Engineer: The target is isopentenyl-diphosphate delta-isomerase from Planctomycetes bacterium Poly30.

Target sequence: MSADQDPAMSPWGPRASEKLILVNEGDEVVGTATRAACHEGDGLLHRAFSVYLFDALGRLMIHRRHGSKPLWPGFWSNSCCSHPRHGEDVLEAARRRTKEELGLDVELVPIHRYAYRARYGDVGSEYELVHVFVGRCDPEEIDPDPEEIADLRLFDVEAMDEAIGEESIFTPWFRMAWPTVKERWEKALA

Starting nanobody, numbered sequentially along the chain: QVQLQESGGGLVQAGGSLRLSCTASGRTFDSLDFGWFRQAPGKEREFVATVKSYRGRTDYADSVKGRFTISRDNAKNTVYLQMNSLKPEDTAVYYCAAGFLSFSRDEDDYSYWGQGTQVTVSS

Modelled complex:
């Protein structure tokens, strides 16, 4: 008996029809598409963000993706990743999702932008132009959304360097961006 | 590379207490989850207790719950196992274990292991 007996259930979740911002490599808007369409097959290049939150001791908050996520379920990743909606500013979207997923109101500083594509088996792909932000967190204030986040950890930079090489544990975008985040986060938050 | 060294084992009368310590080398202590396991003669190694790096969550084997307390002191790079109300069946070699993302009862989830310290509880 399979879970796909419920035709109202999208494999991309309840936000499957949410419109995302299609962009070119220069981050210029070229259209919109649904979340489902952006992630099916090889994916469509869309605007996204990644948030990296450091506590007062310089430890990065990482999270384990919920097992229900269609791409990379159960993998460990940076603090928060998602997409601005059509018409939404990317910094505003990053603040909104950080509040929704982690319960945190944070100041965010842009440090990097890059494009990548990663395929997850036959399920789908991420193909994103990613705006990377850093910020501060107080670990005592974190209130994770249990539908998005299965677990949390705080890793100092050395621990993250030792652990990050495991392709079966960490999401590809986290592994790709970490060297740049490691290089830039202290100065950006100084 | 993490290196673990246990201490505090020894001989104790039933009903007594011991405190085991596990000191970890390196700068990654705050990010590691830790566990204590034990192996009695002729038995398989079994889970005793674990402590998460995040918010200090703990878990215990049923056989030690209420008698043993795991704790961590990040300033000293040390994990403790306070063992109270000791029984002869607690006699074993006690091993400290550590790993990244290893808050688990399963010994295979831990990457780093100490050499063990003997605890002997006499009746």
């Amino acid at each position: 008996m399979s879970a796909d007996q419920d035709p109202a259930m999208s494999p991309w979740g309840p936000r499957a029809s949410e419109k995302l911002i299609l962009v070119n490599e220069g981050d210029e808007v070229v259209g919109t598409a649904t979340r489902a369409a952006c992630h099916e097959g090889d994916g469509l290049l869309h605007r996204a963000f990644s948030v990296y939150l450091f506590d007062a001791l310089g430890r990065l908050m990482i999270h384990r993706r919920h097992g229900s996520k269609p791409l990379w379920p159960g993998f460990w990743s940076n603090s928060c990743c998602s997409h601005p909606r059509h018409g939404e500013d990317v910094l505003e979207a990053a603040r909104r999702r950080t509040k929704e997923e982690l319960g945190l109101d944070v100041e965010l500083v842009p440090i990097h932008r890059y494009a990548y594509r990663a395929r997850y088996g036959d399920v789908g792909s991420e193909y994103e132009l990613v705006h990377v932000f850093v910020g501060r967190c107080d670990p005592e204030e974190i209130d994770p959304d249990p539908e998005e986040i299965a677990d949390l950890r705080l890793f100092d930079v050395e621990a993250m360097d030792e652990a990050i090489g495991e392709e079966s544990i960490f999401t590809p975008w986290f592994r790709m961006a970490w060297p740049t985040v490691k290089e830039r986060w202290e100065k950006a938050l100084a | 590379q993490v290196q673990l060294q246990e201490s505090g084992g020894g001989l104790v009368q039933a009903g007594g207490s011991l405190r085991l310590s596990c000191t970890a080398s390196g700068r990654t202590f705050d990010s590691l989850d830790f566990g204590w396991f034990r192996q009695a003669p002729g038995k398989e190694r079994e889970f005793v207790a674990t402590v998460k790096s995040y918010r200090g969550r703990t878990d215990y084997a049923d056989s030690v719950k209420g008698r043993f307390t795991i704790s961590r002191d990040n300033a000293k790079n040390t994990v403790y196992l306070q063992m109270n109300s000791l029984k002869p069946e607690d006699t074993a070699v006690y091993y400290c274990a550590a790993g990244f993302l290893s808050f688990s009862r399963d010994e295979d989830d831990y990457s780093y292991w100490g050499q063990g310290t003997q605890v002997t509880v006499s009746s």

Analyst: All structures and effects on binding here are a prediction model's estimates, not measured results.

Engineer: The first design changes aspartate 33 to tryptophan in the binder's CDR1, where the aspartate forms a salt bridge with the target's Arg153. Does that give better affinity than the starting parent has?

Analyst: No, predicted affinity is far poorer, and no reliable bound arrangement emerges. Losing the charge pair is a likely cause, though the bulky ring could also contribute. The parent stays.

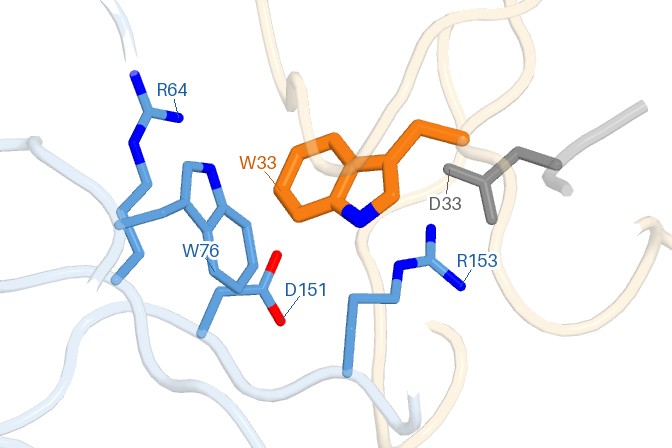
Aspartate 33 to tryptophan near target Arg64, Trp76, Asp151 and Arg153, with the old side chain gray, the new one orange and target residues blue. Throughout, dashed lines are the polar contacts of just the one model drawn; some don't hold up in repeat predictions, and the text doesn't count them.

Engineer: The binder's Arg27, in CDR1, rests against the target's Glu158. Does arginine 27 to threonine strengthen or weaken the complex?

Analyst: Neither, by prediction, so the parent stays. Threonine hydrogen bonds to Glu158, which may make up for the longer side chain's packing.

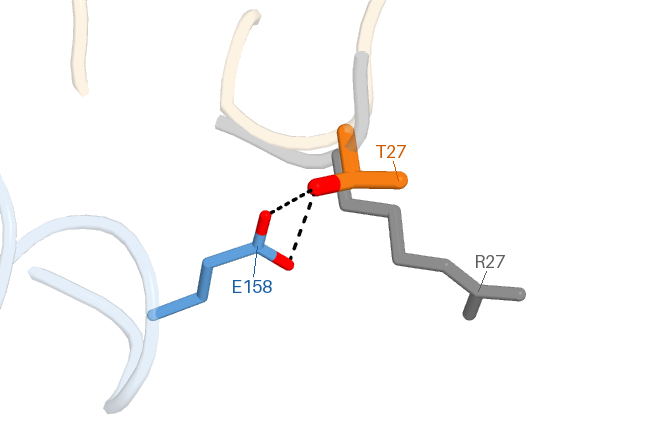
Arginine 27 to threonine, with target Glu158.

Engineer: In CDR2, the binder's Lys52 pairs with the target's Asp151 but also lies against its positively charged Arg153. With lysine 52 to valine, does the design retain less affinity than the parent?

Analyst: No, it is predicted to hold more, and becomes the parent. Valine packs against Arg153 without repelling it. The binder's Arg57 takes over the Asp151 salt bridge, though it too comes near Arg153, and its Tyr54 gains a hydrogen bond to the backbone of target Pro139. The gain plausibly reflects this whole rearrangement.

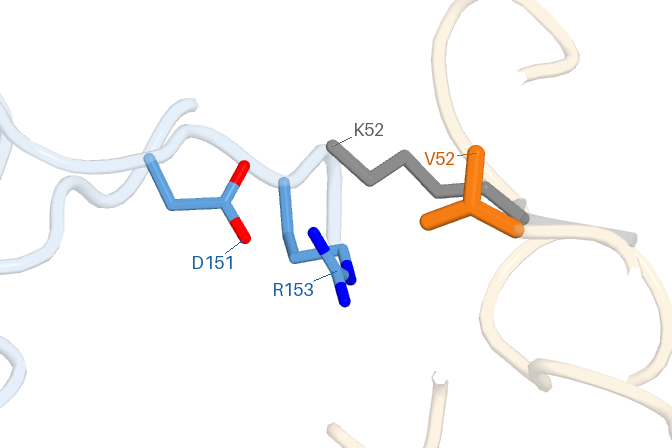
Lysine 52 to valine, with target Asp151 and Arg153.

Engineer: Back at the binder's salt bridge to target Arg153, does aspartate 33 to serine make a tighter or looser binder than the parent?

Analyst: Far looser in the prediction, with no dependable placement on the target, so we keep the parent. Serine is small, which suggests that the missing negative charge matters even without added bulk.

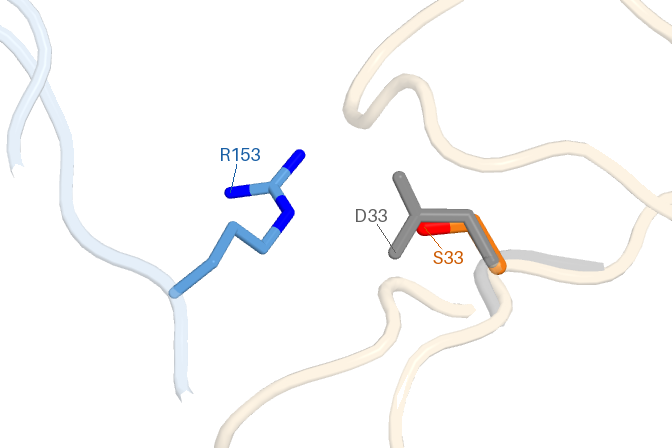
Aspartate 33 to serine, laid onto the parent's pose, with target Arg153.

Engineer: Now take aspartate 33 to glycine with phenylalanine 103 to arginine. The aspartate pairs with target Arg153, which the CDR3 phenylalanine only grazes. Is affinity enhanced over the parent's?

Analyst: No, computed affinity is greatly diminished, and the parent stays. Again the binder's position is uncertain. Removing an acid and adding a positive charge near Arg153 could both hurt, but this pair says little about Arg103 alone.

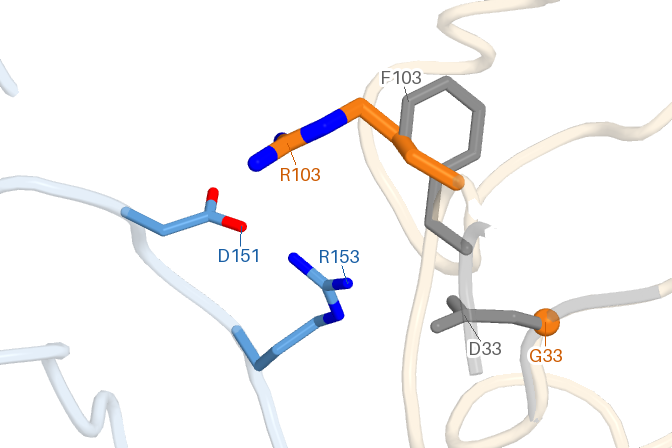
Phenylalanine 103 to arginine and aspartate 33 to glycine, laid onto the parent's pose, with target Asp151 and Arg153.

Engineer: The binder's Thr28 touches target Glu158 and Ala159. Its Tyr54 lies against target Leu152, Arg153 and Leu154 and bonds to the Pro139 backbone. How would threonine 28 to alanine with tyrosine 54 to glutamine fare?

Analyst: Likely far worse than the parent, which we keep. Alanine only brushes target Ala159 and Glu162. Glutamine packs against Leu154 and bonds to its backbone, but misses the ring's other partners. The binder also loses hydrogen bonds from Ser31 to target Asp156 and from Arg55 to the target's Pro139 and Ile142 backbone. The ring may brace CDR2, although either change could be responsible.

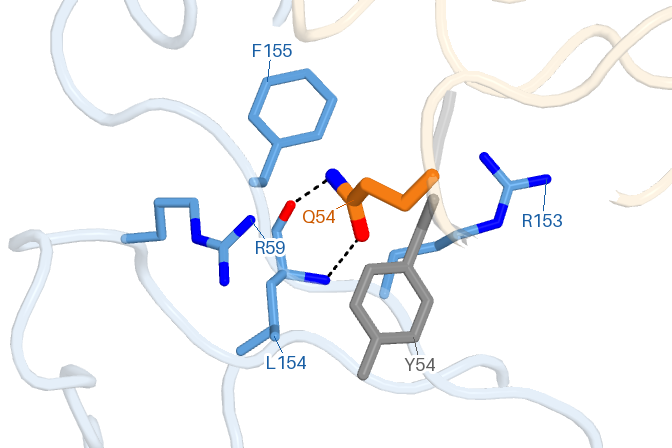
Tyrosine 54 to glutamine, with the parent laid onto the new pose, near target Arg59, Arg153, Leu154 and Phe155.

Engineer: Does threonine 28 to isoleucine, at that same contact with the target's Glu158 and Ala159, give better affinity?

Analyst: No, predicted affinity is about equal, and the parent stands. Isoleucine, branched like threonine, meets the same two residues, so the hydroxyl seems dispensable in this setting.

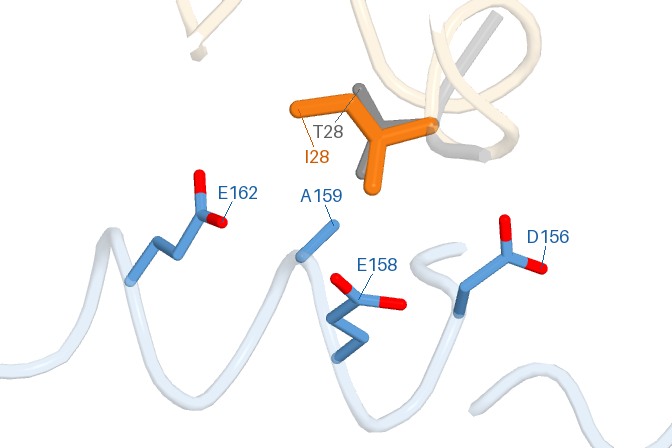
Threonine 28 to isoleucine, with target Asp156, Glu158, Ala159 and Glu162.

Engineer: The binder's Asp30, in CDR1, skims target Arg59, and its Val52 rests on target Arg153. Does aspartate 30 to serine with valine 52 to proline strengthen or weaken the complex?

Analyst: The modelled strength is about the same, so neither is kept. Serine lightly touches target Arg59, Leu154 and Asp156, and proline hardly reaches Arg153. However, the binder's Tyr54 adds packing against target Pro139, and its Arg57 no longer sits close to the like charge of Arg153. Small gains and losses may cancel.

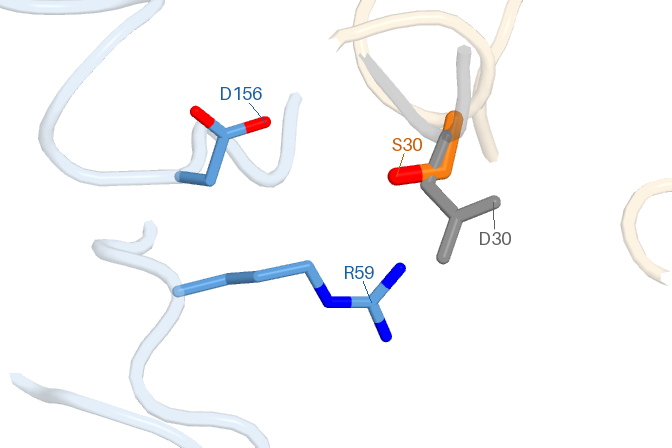
Aspartate 30 to serine, with target Arg59 and Asp156.

Engineer: With valine 52 to serine alone, replacing the side chain that leans on target Arg153, does the design retain less affinity?

Analyst: Yes, it is expected to retain less, so valine stays. Serine scarcely meets Arg153, and the binder's Tyr54 loses both its hydrogen bond to target Pro139 and its packing against Leu154. Position 52 may help seat that tyrosine.

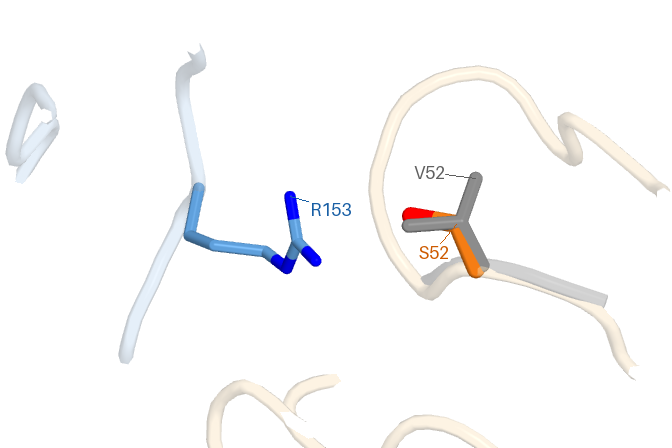
Valine 52 to serine, with target Arg153.

Engineer: Does aspartate 30 to asparagine, at the faint contact with target Arg59, make a tighter or looser binder?

Analyst: Neither; predicted affinity roughly matches the parent's, and we keep the aspartate. Asparagine only grazes target Arg59 and Leu154. The charge apparently contributes little in this parent.

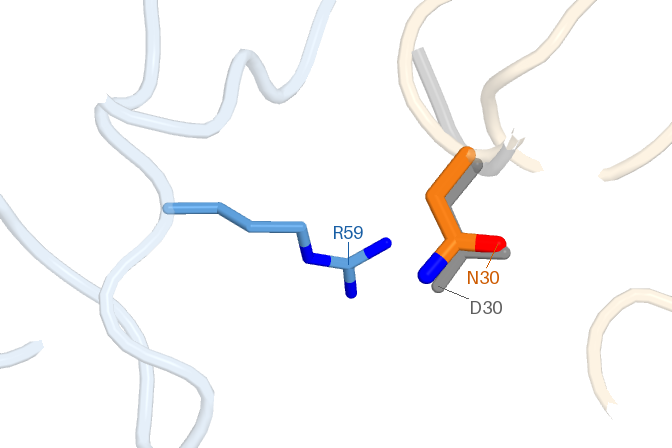
Aspartate 30 to asparagine, with target Arg59.

Engineer: Consider threonine 28 to arginine with leucine 101 to asparagine. The threonine meets target Glu158 and Ala159, while the CDR3 leucine nestles among target Trp76, Arg153, Phe155 and Phe170. Is affinity enhanced?

Analyst: No, it is sharply diminished in the prediction, with no trustworthy pose, and the parent stays. A polar amide would suit that largely aromatic patch poorly, so I suspect Asn101, but neither change appears alone.

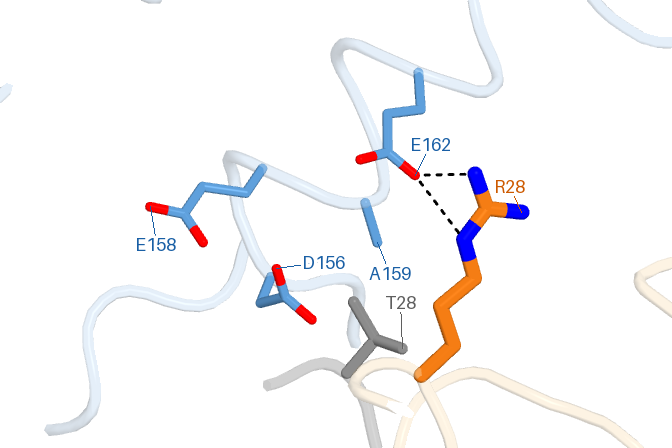
Threonine 28 to arginine, with target Asp156, Glu158, Ala159 and Glu162.

Engineer: The binder's Tyr112, in CDR3, makes only glancing contact with target Glu162. How would tyrosine 112 to phenylalanine fare?

Analyst: Likely on par with the parent, which remains. Phenylalanine makes the same marginal contact, suggesting that the hydroxyl does little in this pose.

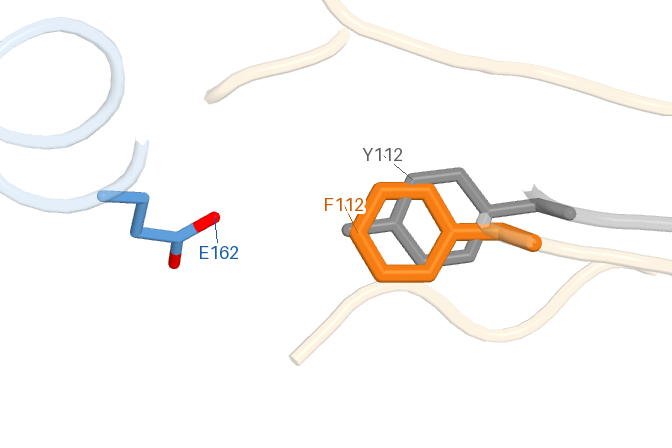
Tyrosine 112 to phenylalanine, with target Glu162.

Engineer: Does valine 52 to alanine, shortening the side chain against target Arg153, give better affinity?

Analyst: No, computed affinity is poorer, and valine stays. Alanine hardly touches Arg153, and the bond from binder Tyr54 to target Pro139 disappears, as with serine. The proline design also makes little contact with Arg153, yet keeps that bond and holds level. Enough nonpolar bulk to support the loop may therefore matter more than the direct contact.

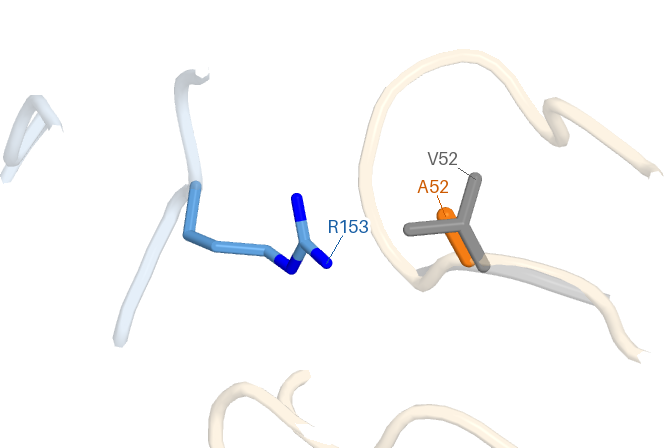
Valine 52 to alanine, with target Arg153.

Engineer: The binder's Arg55, in CDR2, hydrogen bonds to the backbone of target Pro139 and Ile142. Does arginine 55 to leucine strengthen or weaken the complex?

Analyst: It is predicted to weaken it, so arginine stays. Leucine finds no consistent contact with the target. Its side chain cannot donate hydrogen bonds to backbone carbonyls, which probably explains the loss.

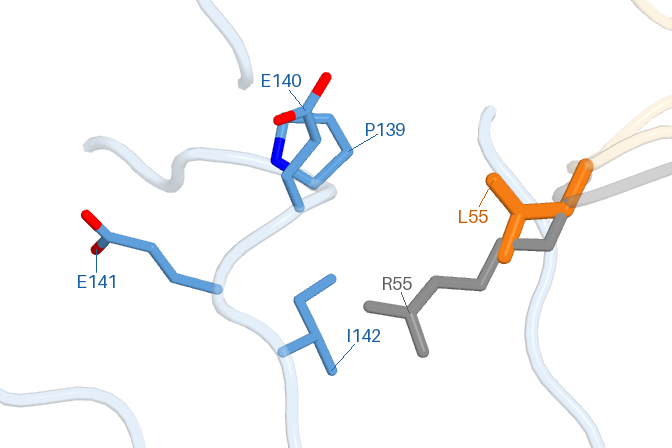
Arginine 55 to leucine, with target Pro139, Glu140, Glu141 and Ile142.

Engineer: In CDR3, the binder's Phe100 sits against target Phe155, Ala159 and Glu162. With phenylalanine 100 to leucine, does the design retain less affinity?

Analyst: No, it holds more by prediction and becomes the parent. Leucine keeps all three partners. The binder's Asp30 gains a salt bridge with target Arg59, and its Tyr112 a hydrogen bond to Glu162. In exchange, binder Arg27 loses a salt bridge to Glu158, Ser31 a hydrogen bond to Asp156, and Tyr54 its packing against Arg153. The smaller side chain may let the loops settle differently, but these mixed contacts don't clearly explain the gain.

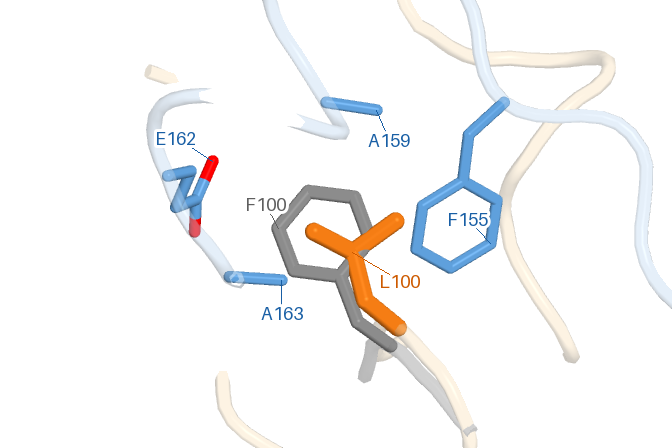
Phenylalanine 100 to leucine, with target Phe155, Ala159, Glu162 and Ala163.

Engineer: The binder's Thr28 now rests on target Ala159, and its Ser111, in CDR3, has no lasting target contact. Does threonine 28 to serine with serine 111 to lysine make a tighter or looser binder?

Analyst: Tighter, as modelled, and both are kept. Ser28 hydrogen bonds to target Asp156, and Lys111 forms a salt bridge with target Glu162. The binder's Arg55 adds a bond to the backbone of target Glu140, while its Asp30 loses the Arg59 bridge. Both new side chains suit this acidic surface, so neither can take sole credit.

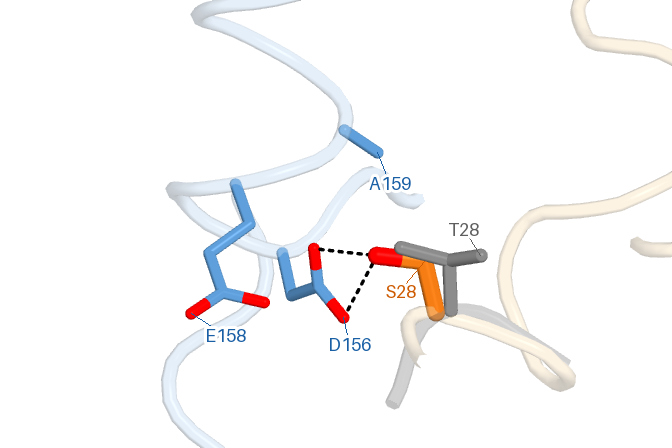
Threonine 28 to serine, with target Asp156, Glu158 and Ala159.

Engineer: Which design is best overall?

Analyst: That last one, carrying Ser28, Val52, Leu100 and Lys111. It is predicted to bind far better than the starting nanobody, with a confidently modelled interface.

Final sequence: QVQLQESGGGLVQAGGSLRLSCTASGRSFDSLDFGWFRQAPGKEREFVATVVSYRGRTDYADSVKGRFTISRDNAKNTVYLQMNSLKPEDTAVYYCAAGLLSFSRDEDDYKYWGQGTQVTVSS

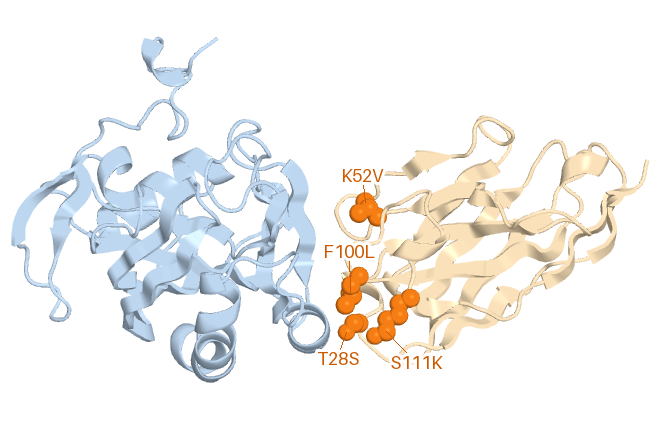
The whole final complex, with the target pale blue, the binder pale orange and side chains that differ from the start as orange spheres.

Engineer: What does this target want from a binder?

Analyst: The predictions favor an acid at binder position 33, facing target Arg153; every design lacking it loses a reliable pose. In CDR2, they favor valine at 52, with proline apparently tolerated, and arginine at 55 to bond with the target backbone around Pro139 to Ile142. Binder Arg57 supplies the partner for target Asp151.

Around the target's Phe155, they favor nonpolar packing, with leucine preferred over phenylalanine at binder position 100. Binder Tyr54 on the target's Leu152 and Leu154, and Leu101 against its Trp76 and Phe155, look worth preserving, though each is only replaced alongside another change. The target's acidic Asp156, Glu158 and Glu162 suit hydrogen bond donors and positive charges, such as binder Ser28 and Lys111 together.

Binder positions 27, 30 and 112 tolerate the replacements tried, in the parents of the time. The predictions argue against removing the charge at 33, placing lysine, serine or alanine at 52, and trading the hydrogen bonds at 55 for a hydrophobic side chain.